Target, an HMA domain-containing protein from the Microgenomates group: MIKKTYKIKGMHCSSCPMLIEGELEDIGVKSRANYQKQIVEVEIEDERVTDEDIRQAVKRAGYEVEI

Starting antibody Fv: VH: QVQLVQSGAEVKKPGSSVKVSCKASGGNFSESLIGWVRQAPGQGLEWVGSVLVVFDLTNYARKFQGRVTITADKSSNIAYMELTSLRFEDTAVYYCARSLDEEDEWGFRPGYGAMAVWGQGTTVTVSS VL: QSALTQPPSASGSPGQSVTISCTGTYNYIRNSDYVSWYQQHAGKVPKLMIFEVSKRPSGVPDRFSGSKSGNTASLTVSGLQAEDEADYYCSSFSLKTRLMVFGGGTKLTVL

Backbone model:
């Protein structure tokens, strides 16, 4: 299991985390997004899941990962 | 203090429609999950549907698809549930409920599926 | 037919402990952290007792506890009191689908 934190651009309310967390769950990644800190913390059990997979899931939710 | 106050009891004929209102006071209505749950006489709780208010994002139980519409008006803090093509088995108390507001060092977020505040219930009776 | 199965009844004597089970499919219990428990006294609105499997809202006594193992969530009521006599419902929320389901309910009797 790998734990990572990504900085997120564009969260503007406390309901935004549900959308991000839902898209990450759809690719098998448990997560907790934080609106105030503009981050998402993830737990990756399947090592085949890449940073690009995370970025694309966040993008599908309507947000962007920052570097 | 957070409260949900629902519209009054309704007596309806089969085939008609009912629209139940749920007025929220206190709390952060616009950033919450509002659920609708019914309970037929002597029966258990049954989820009807919900709306994630800020995005107007609705989900309905399969059994109500096509007959239920859930809406929310952020400016008035009122959620609505409309059920059409009423049948005898739709006789129930209809509750609105609001998600738990979790607060941590990072701010508020809705408790997903955890209904902490409940309206008083609206009795809908379908009688011919 | 409910996606979550609860026993229809449970009972215990004052001061004892009772555990109520809630069994569901993988998407509802095993792979979901969004399991809640509600207490409903006759003629009253439901009250949230447990959320996220094991967390207690403010004002709920610590003799109410929740857990899960495999496809089964459990509510344990310890130190039973007469006022604990009520109906108890589990629920699960799927973050993927945003759908919610309730169990059929368990009538808890305090003997």
């Amino acid at each position: 299991m790998i734990k990572k934190t990504y900085k997120i651009k564009g969260m503007h309310c406390s309901s935004c985390p549900m959308l991000i967390e839902g898209e990450l769950e759809d690719i098998g990644v448990k997560s907790r997004a934080n609106y105030q800190k503009q981050i998402v913390e993830v737990e990756i059990e399947d090592e085949r899941v890449t940073d690009e997979d995370i970025r694309q899931a966040v993008k599908r939710a309507g947000y962007e990962v920052e570097i | 203090q957070v409260q949900l106050v629902q519209s009054g009891a309704e007596v309806k004929k089969p085939g008609s429609s009912v629209k139940v209102s749920c007025k929220a006071s206190g709390g952060n209505f616009s950033e919450s999950l509002i659920g609708w749950v019914r309970q037929a006489p002597g029966q258990g709780l049954e989820w009807v549907g919900s709306v994630l208010v800020v995005f107007d994002l609705t989900n309905y139980a399969r059994k109500f698809q096509g007959r239920v519409t859930i809406t929310a008006d952020k400016s008035s803090n009122i959620a609505y549930m409309e059920l059409t093509s009423l049948r005898f088995e739709d006789t129930a108390v209809y509750y609105c409920a609001r998600s738990l507001d979790e607060e941590d060092e990072w701010g508020f977020r809705p408790g997903y599926g955890a209904m902490a505040v409940w309206g008083q219930g609206t009795t809908v009776t379908v009688s011919s | 037919q409910s996606a979550l199965t609860q026993p229809p009844s449970a009972s215990g004597s004052p001061g004892q402990s009772v555990t109520i089970s809630c069994t569901g499919t993988y998407n509802y219990i095993r792979n979901s952290d969004y399991v809640s428990w509600y207490q409903q006294h006759a003629g009253k609105v439901p009250k949230l007792m447990i959320f996220e499997v094991s967390k207690r809202p403010s004002g709920v006594p610590d003799r109410f506890s929740g857990s899960k193992s495999g496809n089964t969530a459990s509510l344990t009521v310890s130190g039973l009191q007469a006022e604990d006599e009520a109906d108890y419902y589990c629920s699960s929320f799927s973050l993927k689908t945003r759908l919610m389901v309730f169990g059929g309910g368990t009538k808890l009797t305090v003997l």

The site centered on the target's helical stretch from S15 to D26, flanked by loop residues C13 and S14 and by strands carrying K30, R32, N34 and E41. Numbering is sequential along each chain, not by an antibody scheme. All structures and binding outcomes here were predicted, not measured. The starting Fv was the first incumbent, and each candidate was built on the incumbent of the moment.

The first candidate was heavy-chain V54->W + D104->K. V54, in CDR-H2, had packed on target C13, and D104, in CDR-H3, had formed a salt bridge with target R32. The short version: likely no change in predicted binding, so the incumbent stayed. W54 still lay against C13, while K104 made no steady contact, suggesting that the bridge was dispensable.

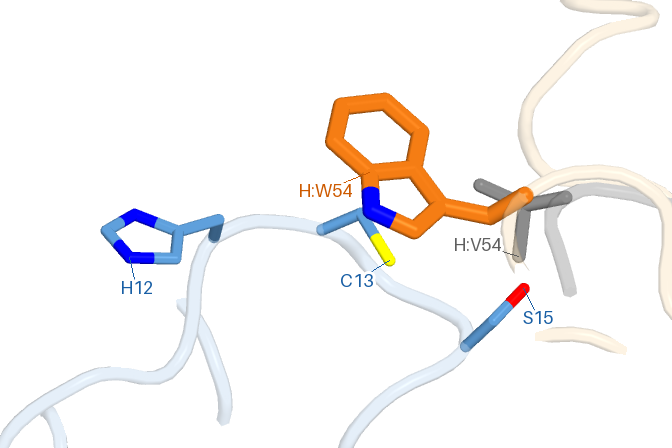
Heavy-chain V54->W by target H12, C13 and S15, with the old side chain gray, the new one orange and target residues blue. Here and below, any dashes link polar atoms that lie close in one sampled model; some don't hold up in repeat predictions, and the text doesn't count them.

Heavy-chain D104->I + light-chain F93->I replaced the same aspartate and a CDR-L3 ring resting on target M18. By the model's reckoning, this was a weaker binder than the incumbent. It could not be placed reliably on the target. Since D104 had already been replaced without evident cost, suspicion fell on losing the ring, a natural partner for methionine.

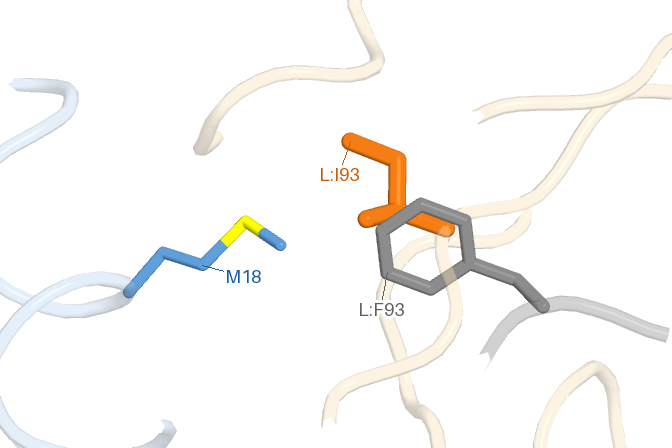
Light-chain F93->I beside target M18.

Heavy-chain E31->L + R109->T changed two polar contacts. E31, in CDR-H1, had touched target C13 and hydrogen-bonded to S14 and S15; R109, in CDR-H3, had paired with target E21 and bonded to the A33 backbone. The pair was predicted to be unfavorable for binding. No dependable pose emerged, perhaps because leucine cannot make side-chain hydrogen bonds and threonine lacks arginine's reach and charge.

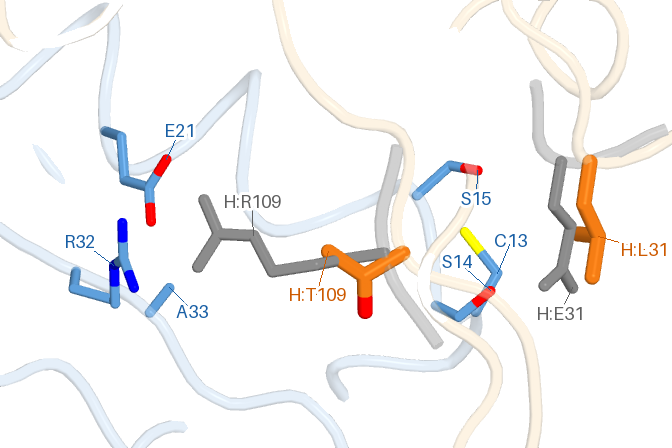
Heavy-chain E31->L + R109->T with target C13, S14, S15, E21, R32 and A33.

Heavy-chain E31->W + light-chain L95->F put aromatics in place of that glutamate and a CDR-L3 leucine lying along target M18, E21 and G22. In short, the prediction was worse binding. Placement was again uncertain, so lost hydrogen bonds and crowding against the helix were only possibilities.

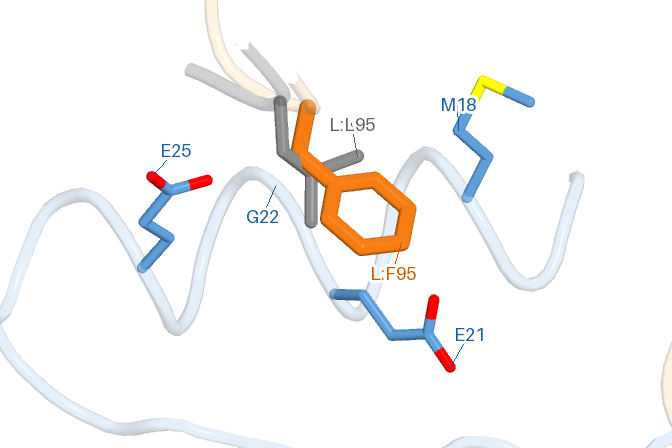
Light-chain L95->F near target M18, E21, G22 and E25.

In heavy-chain V54->H + light-chain R98->K, the outgoing valine had contacted target C13 and the CDR-L3 arginine target M18. The model rated this variant a stronger binder, and it became the incumbent. H54 touched both C13 and S15, while K98 lay against target G22 and formed a salt bridge with D26. A polar ring plausibly suited the cysteine and serine patch, though neither mutation was tested alone.

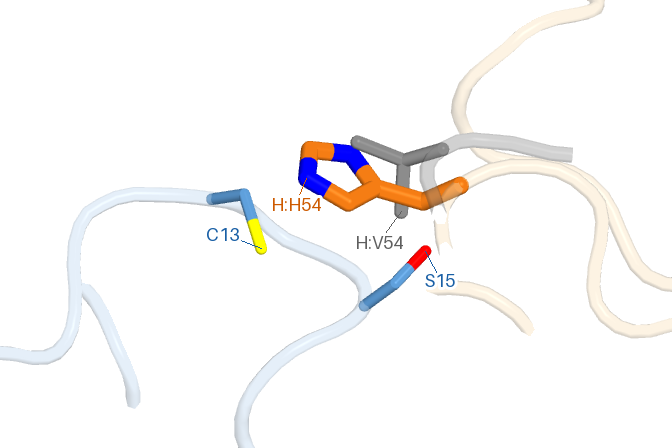
Heavy-chain V54->H beside target C13 and S15.

Heavy-chain W106->Q + R109->F altered CDR-H3. W106 had by then settled on target Q36 and K37, and R109 touched target S14 while keeping its bonds to E21 and A33. The combination was computed to be unfavorable for binding. Q106 made a backbone hydrogen bond to target N34, and F109 kept only the S14 contact. Lost tryptophan packing or lost arginine bonds could each have been responsible.

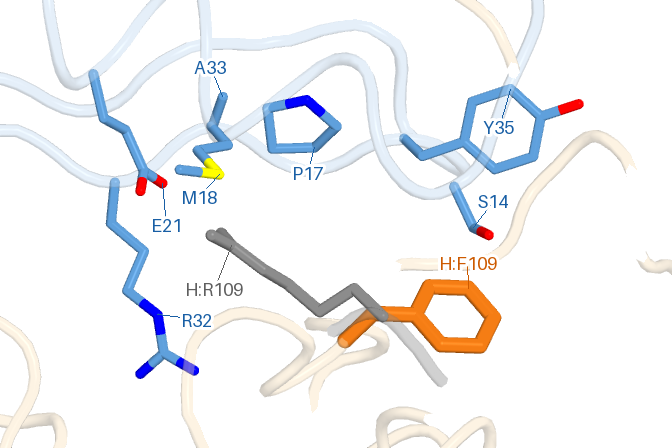
Heavy-chain R109->F among target S14, P17, M18, E21, R32, A33 and Y35.

Heavy-chain F108->Y + Y112->P also fell in CDR-H3. F108 had only grazed target S14 and Q36, whereas Y112 had packed on target M18 and hydrogen-bonded to E21. The short version: likely better binding in the model, and both mutations were carried forward. Y108 lay across target R32, A33 and N34 and hydrogen-bonded to E41; P112 kept the M18 contact. The added hydroxyl may have anchored the ring on the strands, with proline perhaps reshaping the loop.

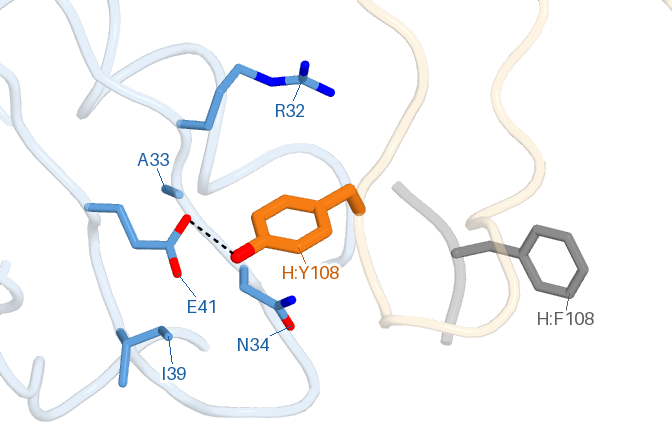
Heavy-chain F108->Y with target R32, A33, N34, I39 and E41, the old binder laid onto the new pose.

In heavy-chain E103->T + D104->Q, E103 had touched and hydrogen-bonded to target Q36, while D104 no longer had a steady partner. By the model's reckoning, the variant bound more weakly than the incumbent. Neither new residue held a contact. Threonine was probably too short to reach Q36, and shedding two negative charges near the target's basic strand may also have mattered.

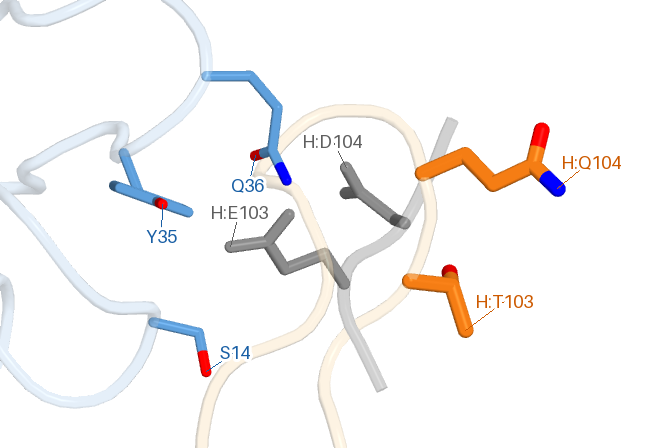
Heavy-chain E103->T + D104->Q near target S14, Y35 and Q36.

Heavy-chain L52->V + Y108->W shortened a CDR-H2 leucine packed on target M18 and enlarged the tyrosine spanning target R32 to N34. This was predicted to be strongly unfavorable for binding. V52 only brushed S15 and M18, and W108 sat loosely by target S14, Y35 and Q36, with no bond to E41. Both the helix and strand contacts appeared to have loosened.

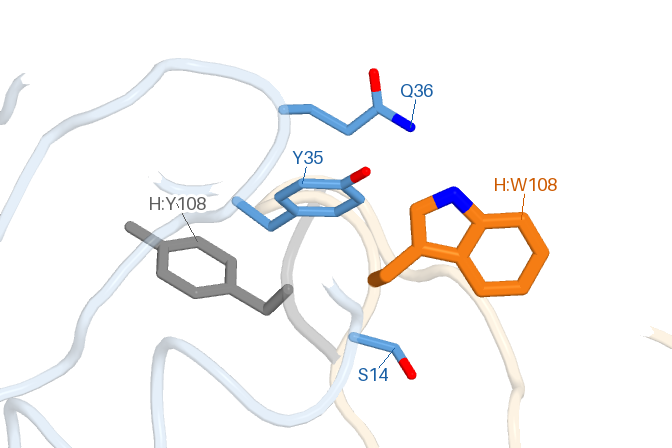
Heavy-chain Y108->W near target S14, Y35 and Q36, the old binder laid onto the new pose.

Light-chain Y28->D + N31->S lay in CDR-L1, where Y28 had no steady contact and N31 bonded through its backbone to target K30. In brief, no real change in binding was expected, and the incumbent stood. D28 stayed clear of the target and S31 kept the bond, which presumably needed no particular side chain.

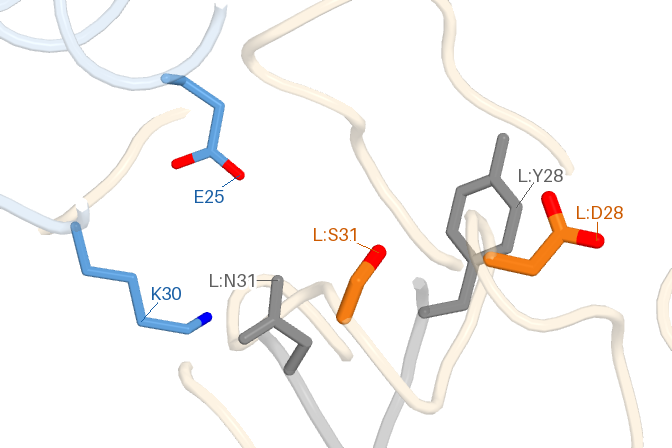
Light-chain N31->S + Y28->D near target E25 and K30.

Heavy-chain Y108->L + light-chain K98->R replaced the tyrosine bonded to target E41 and the lysine paired with target D26. The model judged this a much weaker binder than the incumbent. L108 merely skimmed target A33 and N34, and R98 lost the salt bridge. Leucine offers neither a flat face nor a hydroxyl, which may explain its poor hold on the strands.

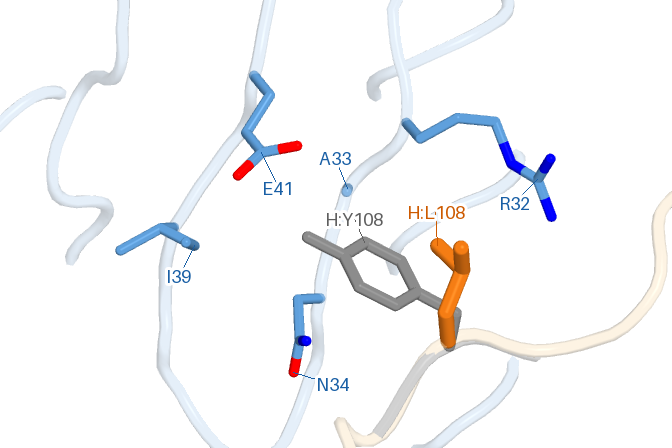
Heavy-chain Y108->L against target R32, A33, N34, I39 and E41.

Light-chain S32->H + Y34->N changed two marginal CDR-L1 contacts, S32 with target K30 and Y34 with target E21 and R32. The pair was predicted to be favorable for binding and passed into the incumbent. H32 packed on target E25, N34 had no steady partner, and neighboring light-chain D33 gained a salt bridge with K30. Histidine's reach, or the room left by tyrosine, may have let the loop settle closer.

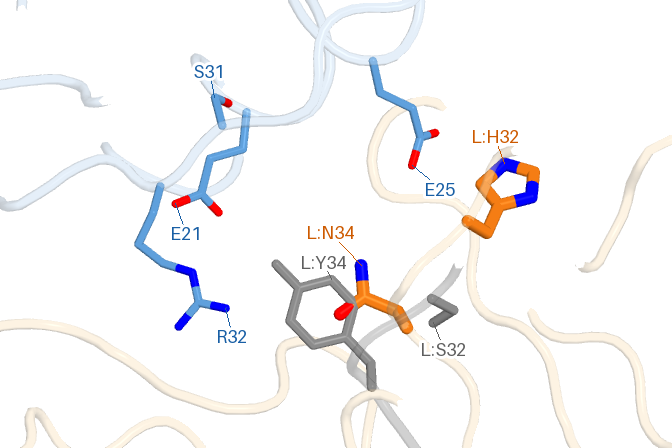
Light-chain Y34->N + S32->H near target E21, E25, S31 and R32.

Heavy-chain E31->T + Y108->W replaced the residues hydrogen-bonded to target S15 and E41, respectively. The short version: much worse predicted binding. T31 kept only its backbone bond to S15. W108 covered target R32 to N34, I39 and E41, but made no hydrogen bond. Broader packing apparently could not make up for the polar contacts lost at the two positions.

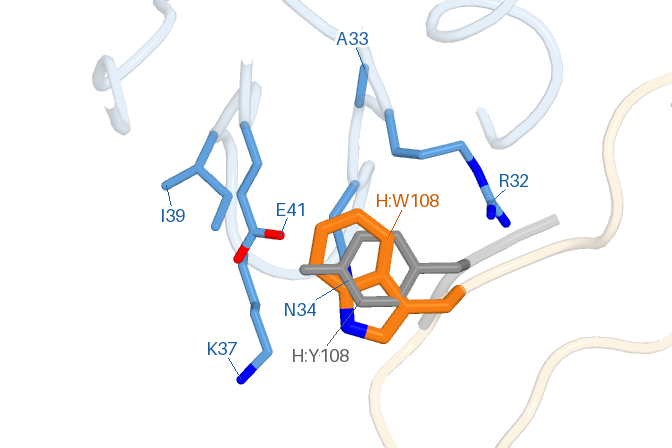
Heavy-chain Y108->W with target R32, A33, N34, K37, I39 and E41.

In heavy-chain S99->P + light-chain K98->R, the CDR-H3 serine had no steady contact and the lysine now rested on target M18. By the model's reckoning, the variant was about as good a binder as the incumbent, which was retained. P99 stayed off the target and R98 also rested on M18, suggesting that either long side chain could serve.

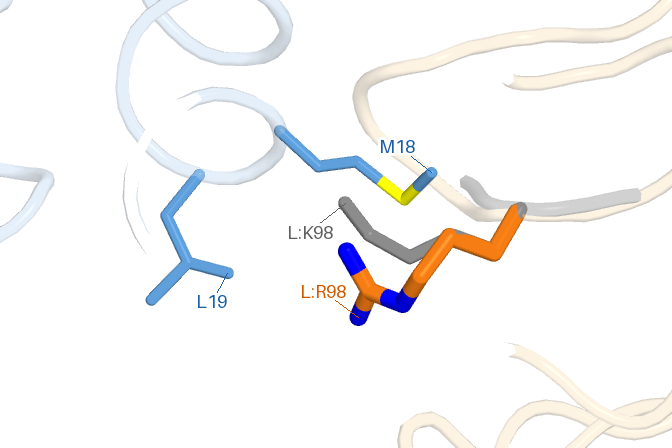
Light-chain K98->R beside target M18 and L19.

Heavy-chain P110->L + light-chain L95->G replaced a CDR-H3 proline grazing target R32 and the leucine packed on target E21 and E25. The combination was computed to be unfavorable for binding. L110 found no steady partner, and G95 kept a backbone bond to E25 but lost the packing. The missing side chain was a plausible cause, as was greater flexibility in both loops.

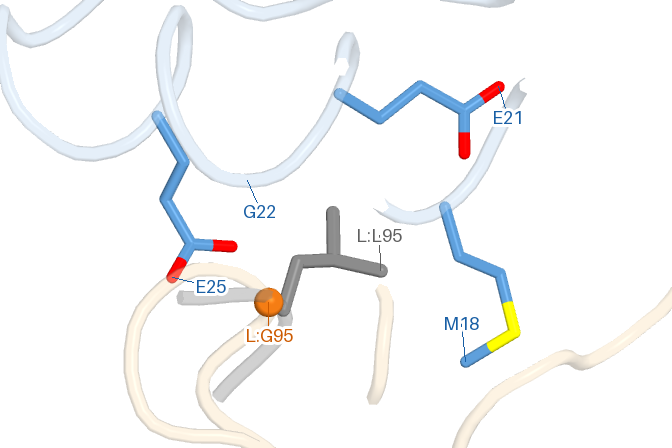
Light-chain L95->G by target M18, E21, G22 and E25.

Light-chain S54->N + K98->R involved a CDR-L2 serine with no steady contact and, again, the lysine on target M18. In short, binding was predicted to stay about the same, and the incumbent remained. N54 did not engage the target and R98 lay on M18, further evidence that lysine and arginine were interchangeable in this pose.

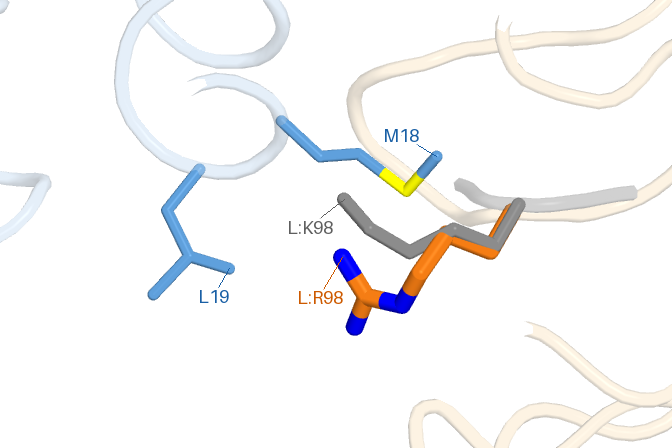
Light-chain K98->R near target M18 and L19.

Heavy-chain H54->V + light-chain H32->S restored two starting residues, removing histidines packed on target C13 and S15 and on target E25, respectively. The model rated this a far weaker binder than the incumbent. V54 scarcely reached S15, S32 scarcely reached target K30, and light-chain D33 lost its bridge to K30. At least one histidine evidently mattered, though their shares could not be separated.

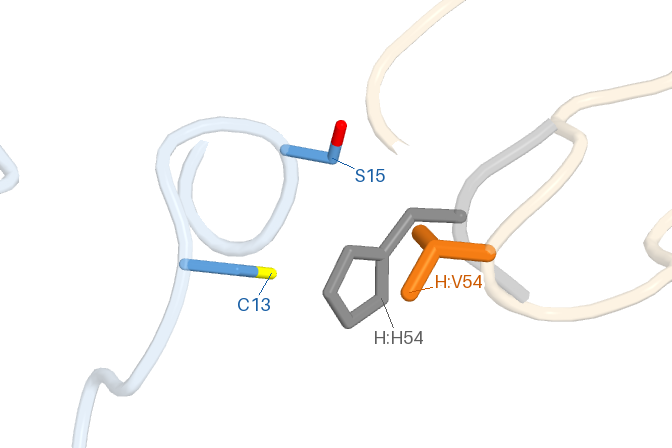
Heavy-chain H54->V beside target C13 and S15.

The best design carried heavy-chain V54->H + F108->Y + Y112->P and light-chain S32->H + Y34->N + R98->K. It was predicted to bind far better than the start, with moderate confidence in its modelled interface.

Final sequence: VH: QVQLVQSGAEVKKPGSSVKVSCKASGGNFSESLIGWVRQAPGQGLEWVGSVLVHFDLTNYARKFQGRVTITADKSSNIAYMELTSLRFEDTAVYYCARSLDEEDEWGYRPGPGAMAVWGQGTTVTVSS VL: QSALTQPPSASGSPGQSVTISCTGTYNYIRNHDNVSWYQQHAGKVPKLMIFEVSKRPSGVPDRFSGSKSGNTASLTVSGLQAEDEADYYCSSFSLKTKLMVFGGGTKLTVL

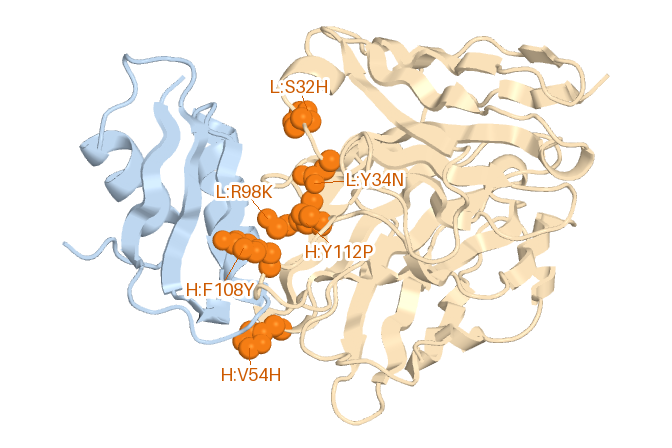
The final complex, target pale blue and binder pale orange, with side chains that differ from the start as orange spheres.

Although the mutations all came in pairs, the predictions favored a consistent pattern. Around target C13 to S15, they favored hydrogen-bonding side chains, glutamate at heavy-chain 31 and arginine at 109, with histidine at 54. Target M18 and L19 suited hydrophobic cover from heavy-chain L33, L52 and F55. The strands suited tyrosine at heavy-chain 108, lying flat over target R32 to N34 and bonding to E41, with heavy-chain E103 reaching target Q36. Along the acidic part of the helix, the favored arrangement was light-chain H32 and L95 packed on target E25 and light-chain K96 paired with target E23, while light-chain D33 met target K30.

The predictions argued against tryptophan or leucine at heavy-chain 108, replacing heavy-chain E31 or R109, shortening heavy-chain L52 or E103, swapping light-chain L95 for glycine or phenylalanine, and removing both histidines. They left more freedom at light-chain 28, 31 and 54 and heavy-chain 99, and accepted either lysine or arginine at light-chain 98 in the final pose.